The surface covered by this binder is a largely nonpolar patch where a helix lies beside a β-strand, bordered by a loop rich in proline, glycine and aromatic residues. It belongs to hydroxymyristoyl-ACP dehydratase from Gammaproteobacteria. The binder is a nanobody (VHH) of 121 residues.

Target sequence: MPTLTSQPRRVPQDHPALPGHFPGNPVVPGVIILEQVLDAAGELGLAAPGRFPQVKFVAPLHPEAPFRVEIDEPGRRGSRAFRCVLDDGSATLLCAGQLDPEPPADPS

Starting nanobody: EVQLVESGGGVVQPGRSLRLSCAASGFRYHNVSLHWVRQAPGKGLEWIGNIMRHLAYNYNPSLKSLVTISRDDSTNTLYLQMNSLRAEDTAIYYCARVPHGDNVMEARFYWGKGTLVTVSS

Predicted complex (target, then binder):
């Protein structure tokens, strides 16, 4: 099953969420990375997902470092695995998790 | 285990104020930042603001005049005060924990289940 892959993305050094994260070692907070994941999903033509049931951050993303969002085809329940990797030839894993579709409006 | 439970959402009229709560357990404040984010129906995430250890606060510039984040360490509870609510503030509001410092590479990201705020006349 083909994985959808975003164009390269980056978080600018002056992003308003960065101050305090961390003196001398700037790191993008994970919630900002998840904003990028949802924006990338929309650019790839996916309906807005309803939730992130699981996300694990395994390496820091530094401001200005390019990365890509990879989103797999949905499984049985409509959830898609996703990951963010550095776009520098290393494909270093930054984070991985699940994207759920928005829940049905009338669940049984 | 780390748990985040949001509450205080509901249906409110435009122009009113609302305070949301996030009860946190299973971690020390020292090595994390706590964030509020929201997701309007059919939209992406919008970061609202955070609180760092040592009481550093950052806000989304577009929301800064409308929101205030606070924390009560005695009850381990994070608050989001929202004023002058408008229909565009309708969203599910989440609190989230983000690790600080050199533990970022091994830290799990934690979300609450969210609390729904509907601003309707």
């Amino acid at each position: 099953m083909p994985t959808l892959t975003s164009q390269p993305r980056r978080v600018p050094q002056d992003h308003p969420a960065l101050p305090g994260h961390f003196p001398g070692n700037p790191v993008v907070p994970g919630v900002i990375i998840l904003e990028q994941v949802l924006d990338a999903a929309g650019e790839l033509g996916l309906a807005a997902p309803g939730r992130f049931p699981q996300v694990k951050f395994v390496a820091p993303l530094h401001p200005e470092a390019p990365f890509r969002v990879e989103i797999d085809e949905p499984g049985r329940r409509g959830s898609r695995a996703f990951r963010c990797v550095l776009d520098d030839g290393s494909a270093t894993l930054l984070c991985a998790g699940q994207l759920d579709p928005e829940p049905p409006a009338d669940p049984s | 285990e780390v748990q985040l439970v949001e509450s205080g959402g509901g249906v409110v009229q435009p122009g009113r104020s609302l305070r949301l709560s996030c009860a946190a357990s299973g971690f020390r404040y020292h090595n994390v930042s706590l964030h509020w984010v929201r997701q309007a129906p059919g939209k992406g995430l919008e970061w609202i603001g955070n609180i760092m250890r040592h009481l550093a606060y950052n806000y989304n510039p577009s929301l800064k005049s409308l929101v205030t984040i606070s924390r009560d360490d005695s009850t381990n509870t994070l608050y989001l005060q929202m004023n002058s609510l408008r229909a565009e503030d309708t969203a599910i509001y989440y609190c989230a924990r983000v690790p600080h410092g050199d533990n970022v590479m091994e830290a799990r990201f934690y979300w609450g289940k969210g609390t729904l705020v509907t601003v309707s006349s």

All structures and outcomes here are computed, and none has been checked by experiment. Residues are numbered sequentially along each chain, without an antibody numbering scheme. Every mutation is on the binder, and each mutant is built from and compared with the parent, meaning the best design so far.

In the starting model, binder Phe109 in CDR3 lies across target Val31 and Leu34 of the helix and Val55 and Phe57 of the strand. The binder's His35, Leu45, Trp47 and Val98 also meet the helix. Its Ser33, Met52, Asn58 and His100 face the target loop from Pro19 to Phe22.

Applied to the parent, V98L with F109M is predicted to disfavor binding. Both CDR3 residues originally rest against target Val31, and the mutant cannot be placed reliably on the target. Exchanging a flat ring for flexible methionine may loosen the packing, but the larger leucine could also contribute.

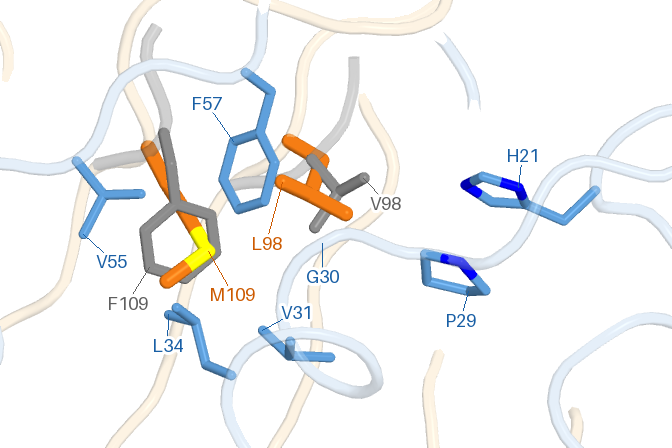
F109M and V98L near target Val31, Leu34, Val55 and Phe57, with old side chains in gray, new ones in orange and target residues in blue. Here and below, any dashes link polar atoms that lie close in one sampled model; the text goes by what most predictions agree on, which may be fewer bonds.

On this prediction, S33D, M52G and P99N together would make binding weaker. In the parent, Ser33 of CDR1 hydrogen-bonds to target His21, Met52 of CDR2 covers target Gly20 and His21, and Pro99 of CDR3 has no stable contact. No dependable binding mode emerges for the mutant, so the effects of added charge, lost packing and a freer backbone cannot be separated.

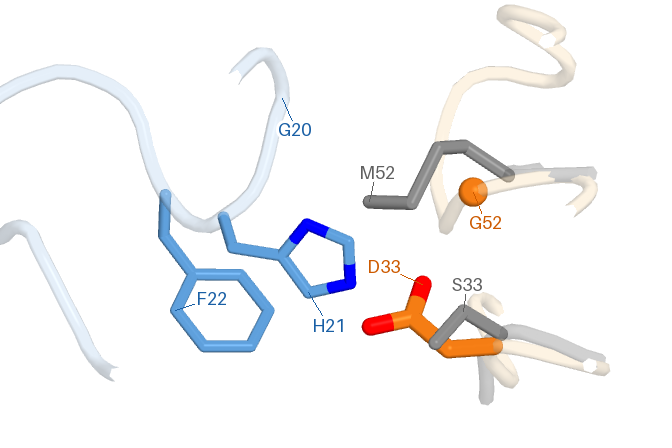
M52G and S33D, overlaid on the parent's pose beside target Gly20, His21 and Phe22.

The next mutant carries G101N and V104P in CDR3; its predicted affinity roughly matches the parent's. Position 101 loses a glancing contact with target Phe22, while proline at 104 grazes target Phe57 and Val58, and binder Ala107 settles against Phe57. These seem to be minor adjustments at the rim, and the parent is retained.

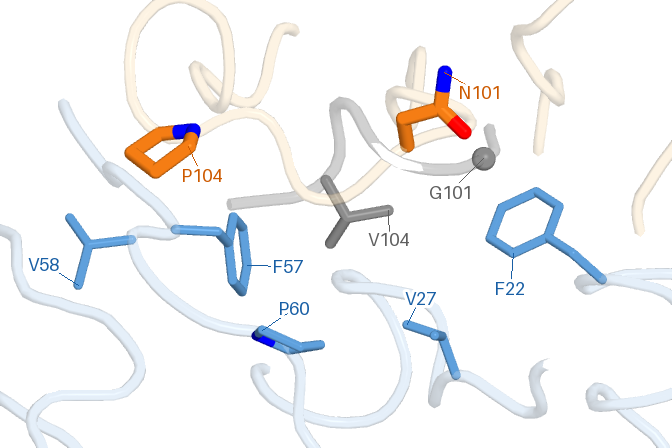
G101N and V104P with target Phe22, Phe57 and Val58.

Applied alone to the parent, F109Y disfavors binding in the model. Tyrosine adds only a hydroxyl to the ring that sits between the target's helix and strand, yet the complex becomes uncertain. The likely reason is that this nonpolar site has little room for the hydroxyl, or no partner for it.

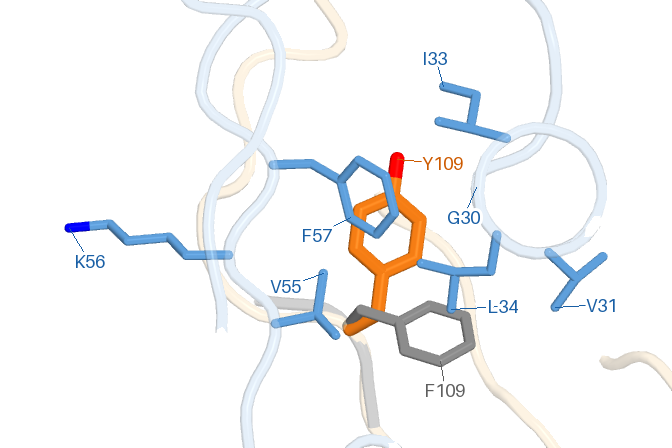
F109Y, overlaid on the parent's pose among target Val31, Leu34, Val55 and Phe57.

On this prediction, F109V would make binding weaker. The mutant again has no well-defined position on the target. Valine is nonpolar but short and branched, and probably cannot reach from helix to strand as phenylalanine does. Hydrophobicity alone appears insufficient here.

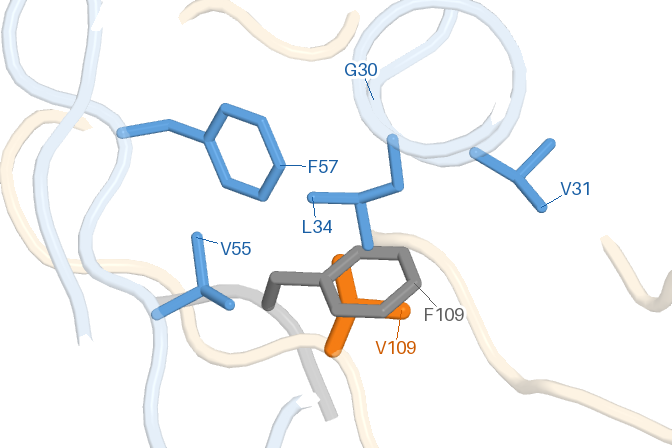
F109V with target Val31, Leu34, Val55 and Phe57.

With N58M and V98W on the binder, computed affinity decreases relative to the parent. Binder Asn58 lies against target Pro19 and hydrogen-bonds to its backbone, a bond that a methionine side chain cannot donate. Tryptophan is far bulkier than the valine beside target Val31. Either change could be responsible, and the mutant's placement is too uncertain to tell.

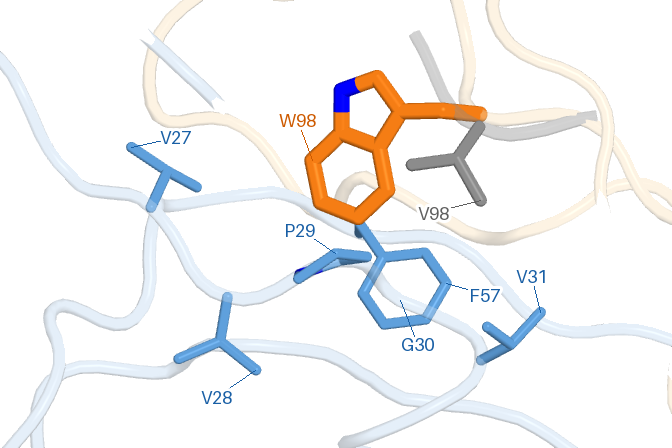
V98W, overlaid on the parent's pose near target Pro29, Gly30 and Val31.

Applied together, H100R, E106R and A107Q are predicted to disfavor binding. In the parent, His100 contacts target Phe22, while Glu106 and Ala107 only brush target Phe57. The mutations make CDR3 bulkier and more positive beside these aromatic residues, but there is no trustworthy model of the complex to show which change matters.

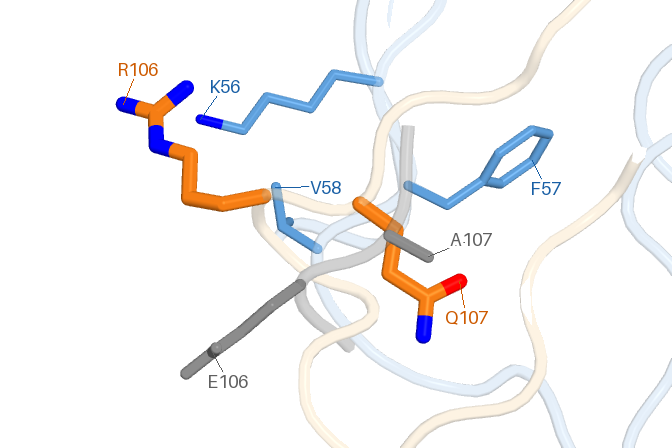
E106R and A107Q, overlaid on the parent's pose along target Lys56, Phe57 and Val58.

On this prediction, V98E would make binding much stronger. Valine simply touches target Val31, whereas glutamate lies along target His21 and Pro29 and hydrogen-bonds to the backbone of Gly30. That glycine begins the helix, where exposed backbone NH groups and a partial positive charge plausibly suit a carboxylate. Elsewhere, binder Trp111 gains a hydrogen bond to the backbone of target Phe52, and binder Ser33 loses its bond to target His21. This mutant becomes the parent.

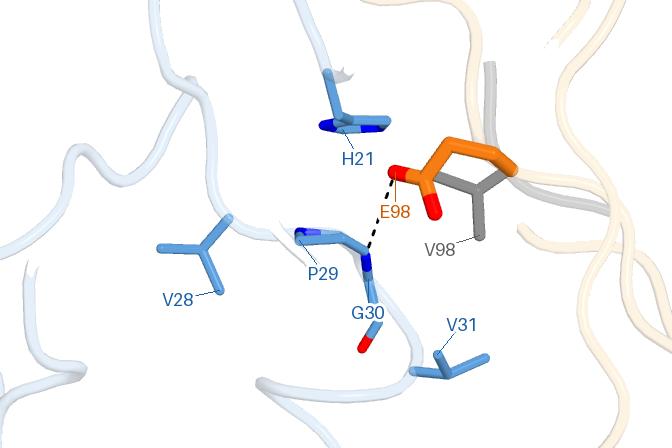
V98E with target His21, Pro29, Gly30 and Val31.

The next mutant carries S33F and A107N; predicted affinity increases relative to the parent. Serine at 33 now only skims target His21, while phenylalanine spreads over Gly20, His21 and Phe22. Position 107 makes the same main-chain hydrogen bond with target Phe57 before and after. Binder Gln39 gains a bond to the backbone of target Pro49, and binder Met52 leaves target His21. The contacts point toward the new ring, although this pair alone cannot assign the gain. Both mutations are carried forward.

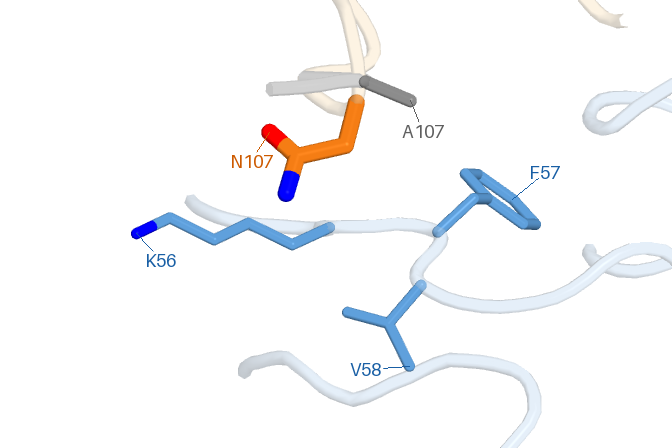
A107N beside target Lys56, Phe57 and Val58.

Applied to the parent, Y59F is predicted to be binding-neutral. Either ring at this CDR2 position only grazes target Pro16, so the hydroxyl seems dispensable. A new hydrogen bond from binder Asn50 to the backbone of target Ala17 brings no clear benefit, and Tyr59 stays.

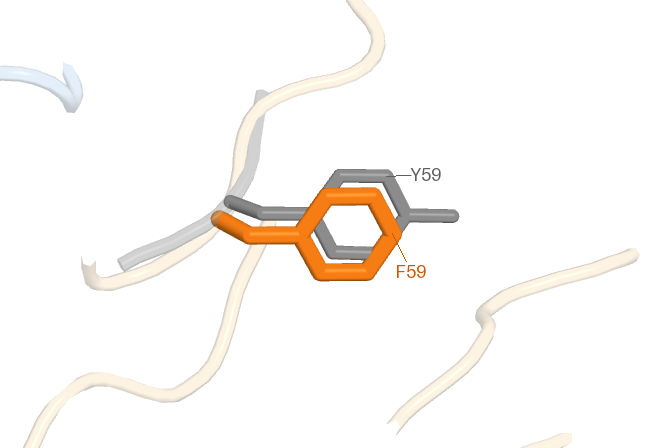
Y59F, with no target residue near enough to be drawn.

On this prediction, F33L would make binding much weaker. Leucine keeps the contact with target His21 but gives up Gly20 and Phe22, and binder Phe109 loses its contact with target Val55. This single mutation shows that position 33 matters in the model. A broad, flat ring apparently covers the target loop better than a branched aliphatic group.

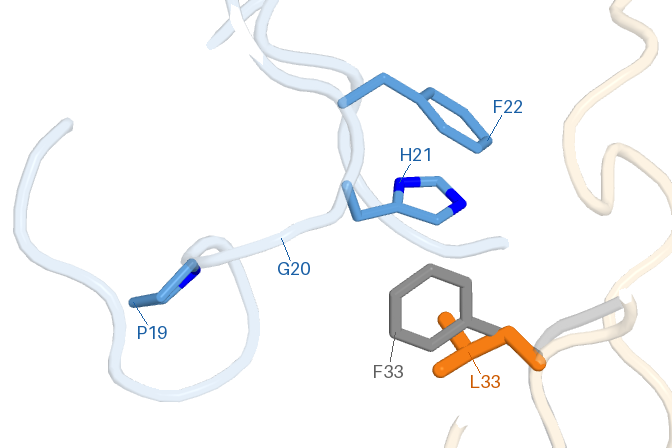
F33L against target Gly20, His21 and Phe22.

With F33S, A56N and F109W on the binder, computed affinity falls far below the parent's. Serine at 33 scarcely reaches target His21, although binder Met52 regains its contact there. Position 56 in CDR2 has no lasting contact in either form. Tryptophan at 109 keeps much of the phenylalanine's packing but loses target Val55, including a main-chain hydrogen bond present in this parent. Both aromatic positions may contribute to the drop.

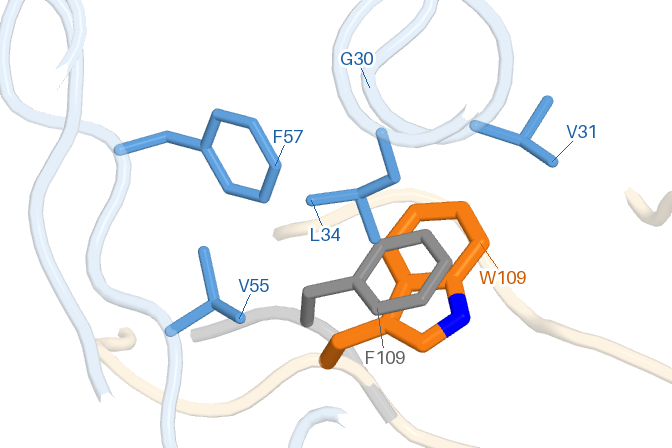
F109W among target Gly30, Val31, Leu34, Val55 and Phe57.

Applied to the parent, F33S, N58L and R108M are expected to disfavor binding strongly. The ring at 33 is again removed, with binder Met52 returning to target His21. Leucine at 58 loses the asparagine's packing and hydrogen bond at target Pro19 and only brushes Pro16 and Ala17. Methionine at 108 rests on target Lys56, as arginine does. The lost contacts thus cluster on the target loop.

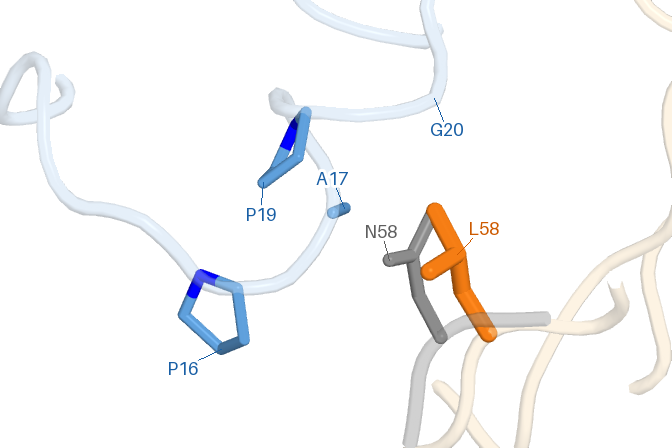
N58L near target Pro16, Ala17 and Pro19.

On this prediction, N58G would make binding weaker. Glycine makes no stable contact, so both the packing and the hydrogen bond at target Pro19 disappear. Binder Phe109 also slips from target Val55. With position 58 changed alone, the result suggests that a short polar side chain helps hold this end of the loop, consistent with the methionine and leucine mutants.

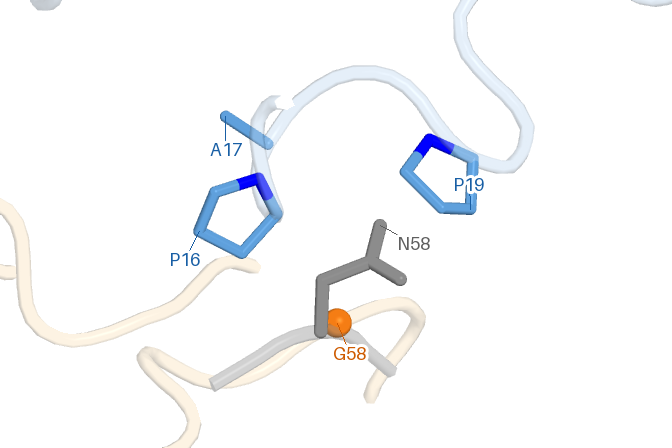
N58G near target Pro16, Ala17 and Pro19.

The next mutant carries N50R in CDR2; modelled affinity decreases relative to the parent. Asparagine hardly meets target Ala17, whereas arginine hydrogen-bonds to the backbone of Ala17 and Pro19 and lies against His21. Binder Glu98 also gains a bond to that histidine. However, the binder's Phe33, His35 and Asn58 lose their packing against target Gly20, Pro29 and Pro19, respectively. The long side chain seems to make its new bonds at the expense of its neighbors' fit.

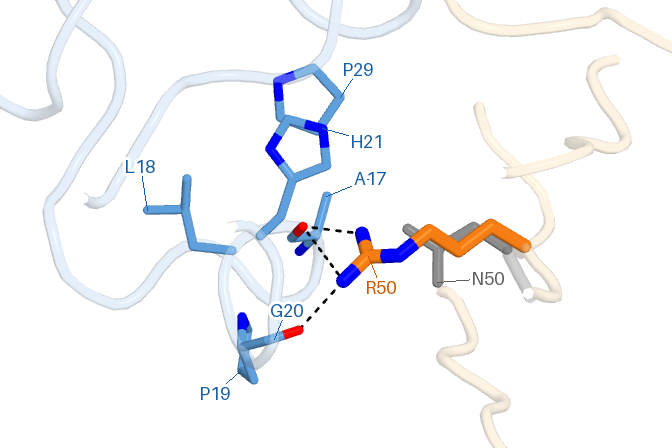
N50R with target Ala17, Pro19, Gly20, His21 and Pro29.

Applied to the parent, E98R is predicted to disfavor binding strongly. In this parent, the glutamate rests against target Pro29 and hydrogen-bonds to the backbone of Gly30 and Val31. With arginine, no reliable complex emerges. A longer, positive side chain that cannot accept those bonds is probably a poor match for the start of the helix.

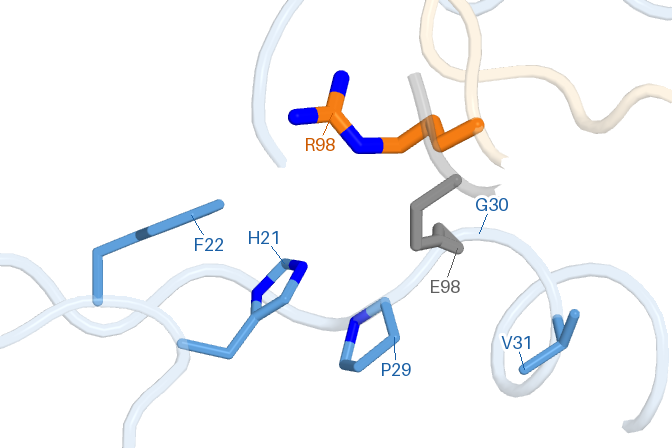
E98R, overlaid on the parent's pose near target Pro29, Gly30 and Val31.

On this prediction, R53P, L55G and H100I together would make binding stronger. Neither the two CDR2 positions nor position 100 has a persistent target contact in this parent or in the mutant. Elsewhere, binder Leu45 leaves target Glu35, which does not explain the gain. An effect on the shape of the binder's loops is possible. All three mutations are carried forward.

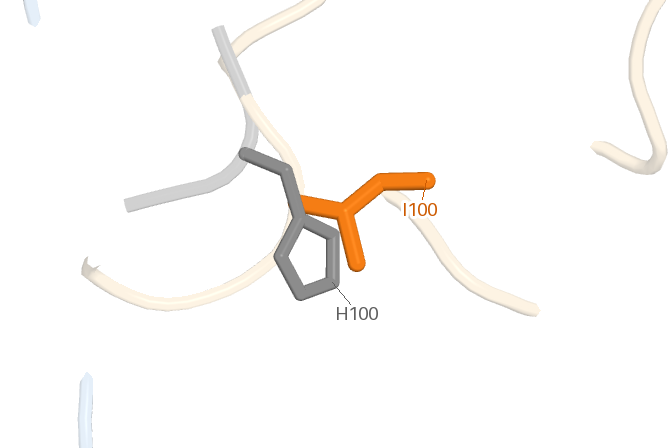
H100I, with no target residue near enough to be drawn.

With G101D and F109V on the binder, computed affinity decreases relative to the parent. Aspartate at 101 grazes target Phe22, as glycine does. Valine at 109 keeps target Gly30 and Phe57 but gives up Val31, Leu34, Phe52 and Val55, and binder Val37 also loses target Val31. An underfilled nonpolar site is the likely cause, in keeping with the earlier result for F109V alone.

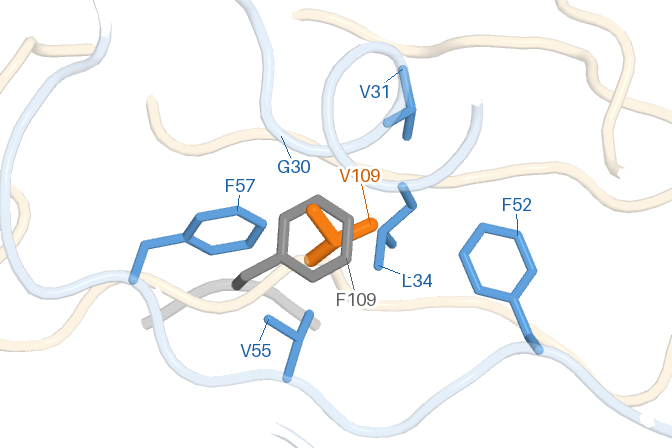
F109V among target Gly30, Val31, Leu34, Phe52, Val55 and Phe57.

Applied to the parent, F33L with E98V is expected to disfavor binding strongly. Leucine at 33 again holds only target His21, and valine at 98 loses both the packing and the backbone bonds at the start of the helix. The binder's Val37, Leu45 and Asn58 also lose their packing against target Phe52, Leu34 and Pro19, respectively, suggesting that the loosening spreads across the interface.

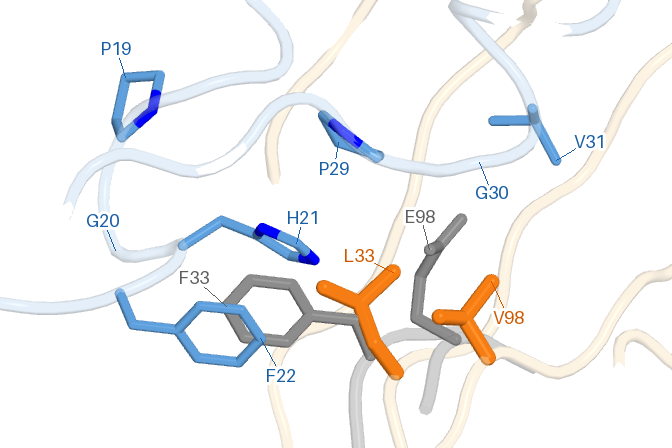
E98V and F33L with target Gly20, His21, Phe22, Pro29, Gly30 and Val31.

The best design overall carries S33F, R53P, L55G, V98E, H100I and A107N. Its interface is modelled with confidence, and it is predicted to bind far better than the starting nanobody.

Final nanobody: EVQLVESGGGVVQPGRSLRLSCAASGFRYHNVFLHWVRQAPGKGLEWIGNIMPHGAYNYNPSLKSLVTISRDDSTNTLYLQMNSLRAEDTAIYYCAREPIGDNVMENRFYWGKGTLVTVSS

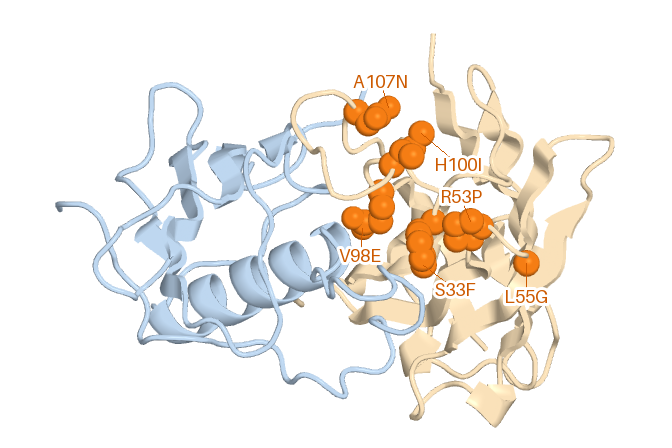
The whole final complex, with the target in pale blue, the binder in pale orange and the side chains that differ from the start as orange spheres.

Against this target, the predictions favor three main anchors on the binder. Glutamate at 98 accepts hydrogen bonds from the backbone of target Gly30 and Val31 at the start of the helix. Phenylalanine at 109 fills the nonpolar site between helix and strand, and phenylalanine at 33 covers the target loop from Gly20 to Phe22. Around them, binder Asn58 meets target Pro19, while framework residues Val37, Leu45, Trp47, Tyr94 and Trp111 extend the packing over the helix and target Phe52. The binder's Pro53, Gly55 and Ile100 are favored as a group, for reasons the contacts do not reveal.

The same predictions argue against a positive or nonpolar side chain at 98, a small or aliphatic one at 33, and glycine or a nonpolar replacement at 58. At 109 they disfavor both shortening the side chain and adding a hydroxyl, and no mutant with a substitute there matches its parent. They also disfavor arginine at 50, whose extra hydrogen bonds appear to cost the packing around it.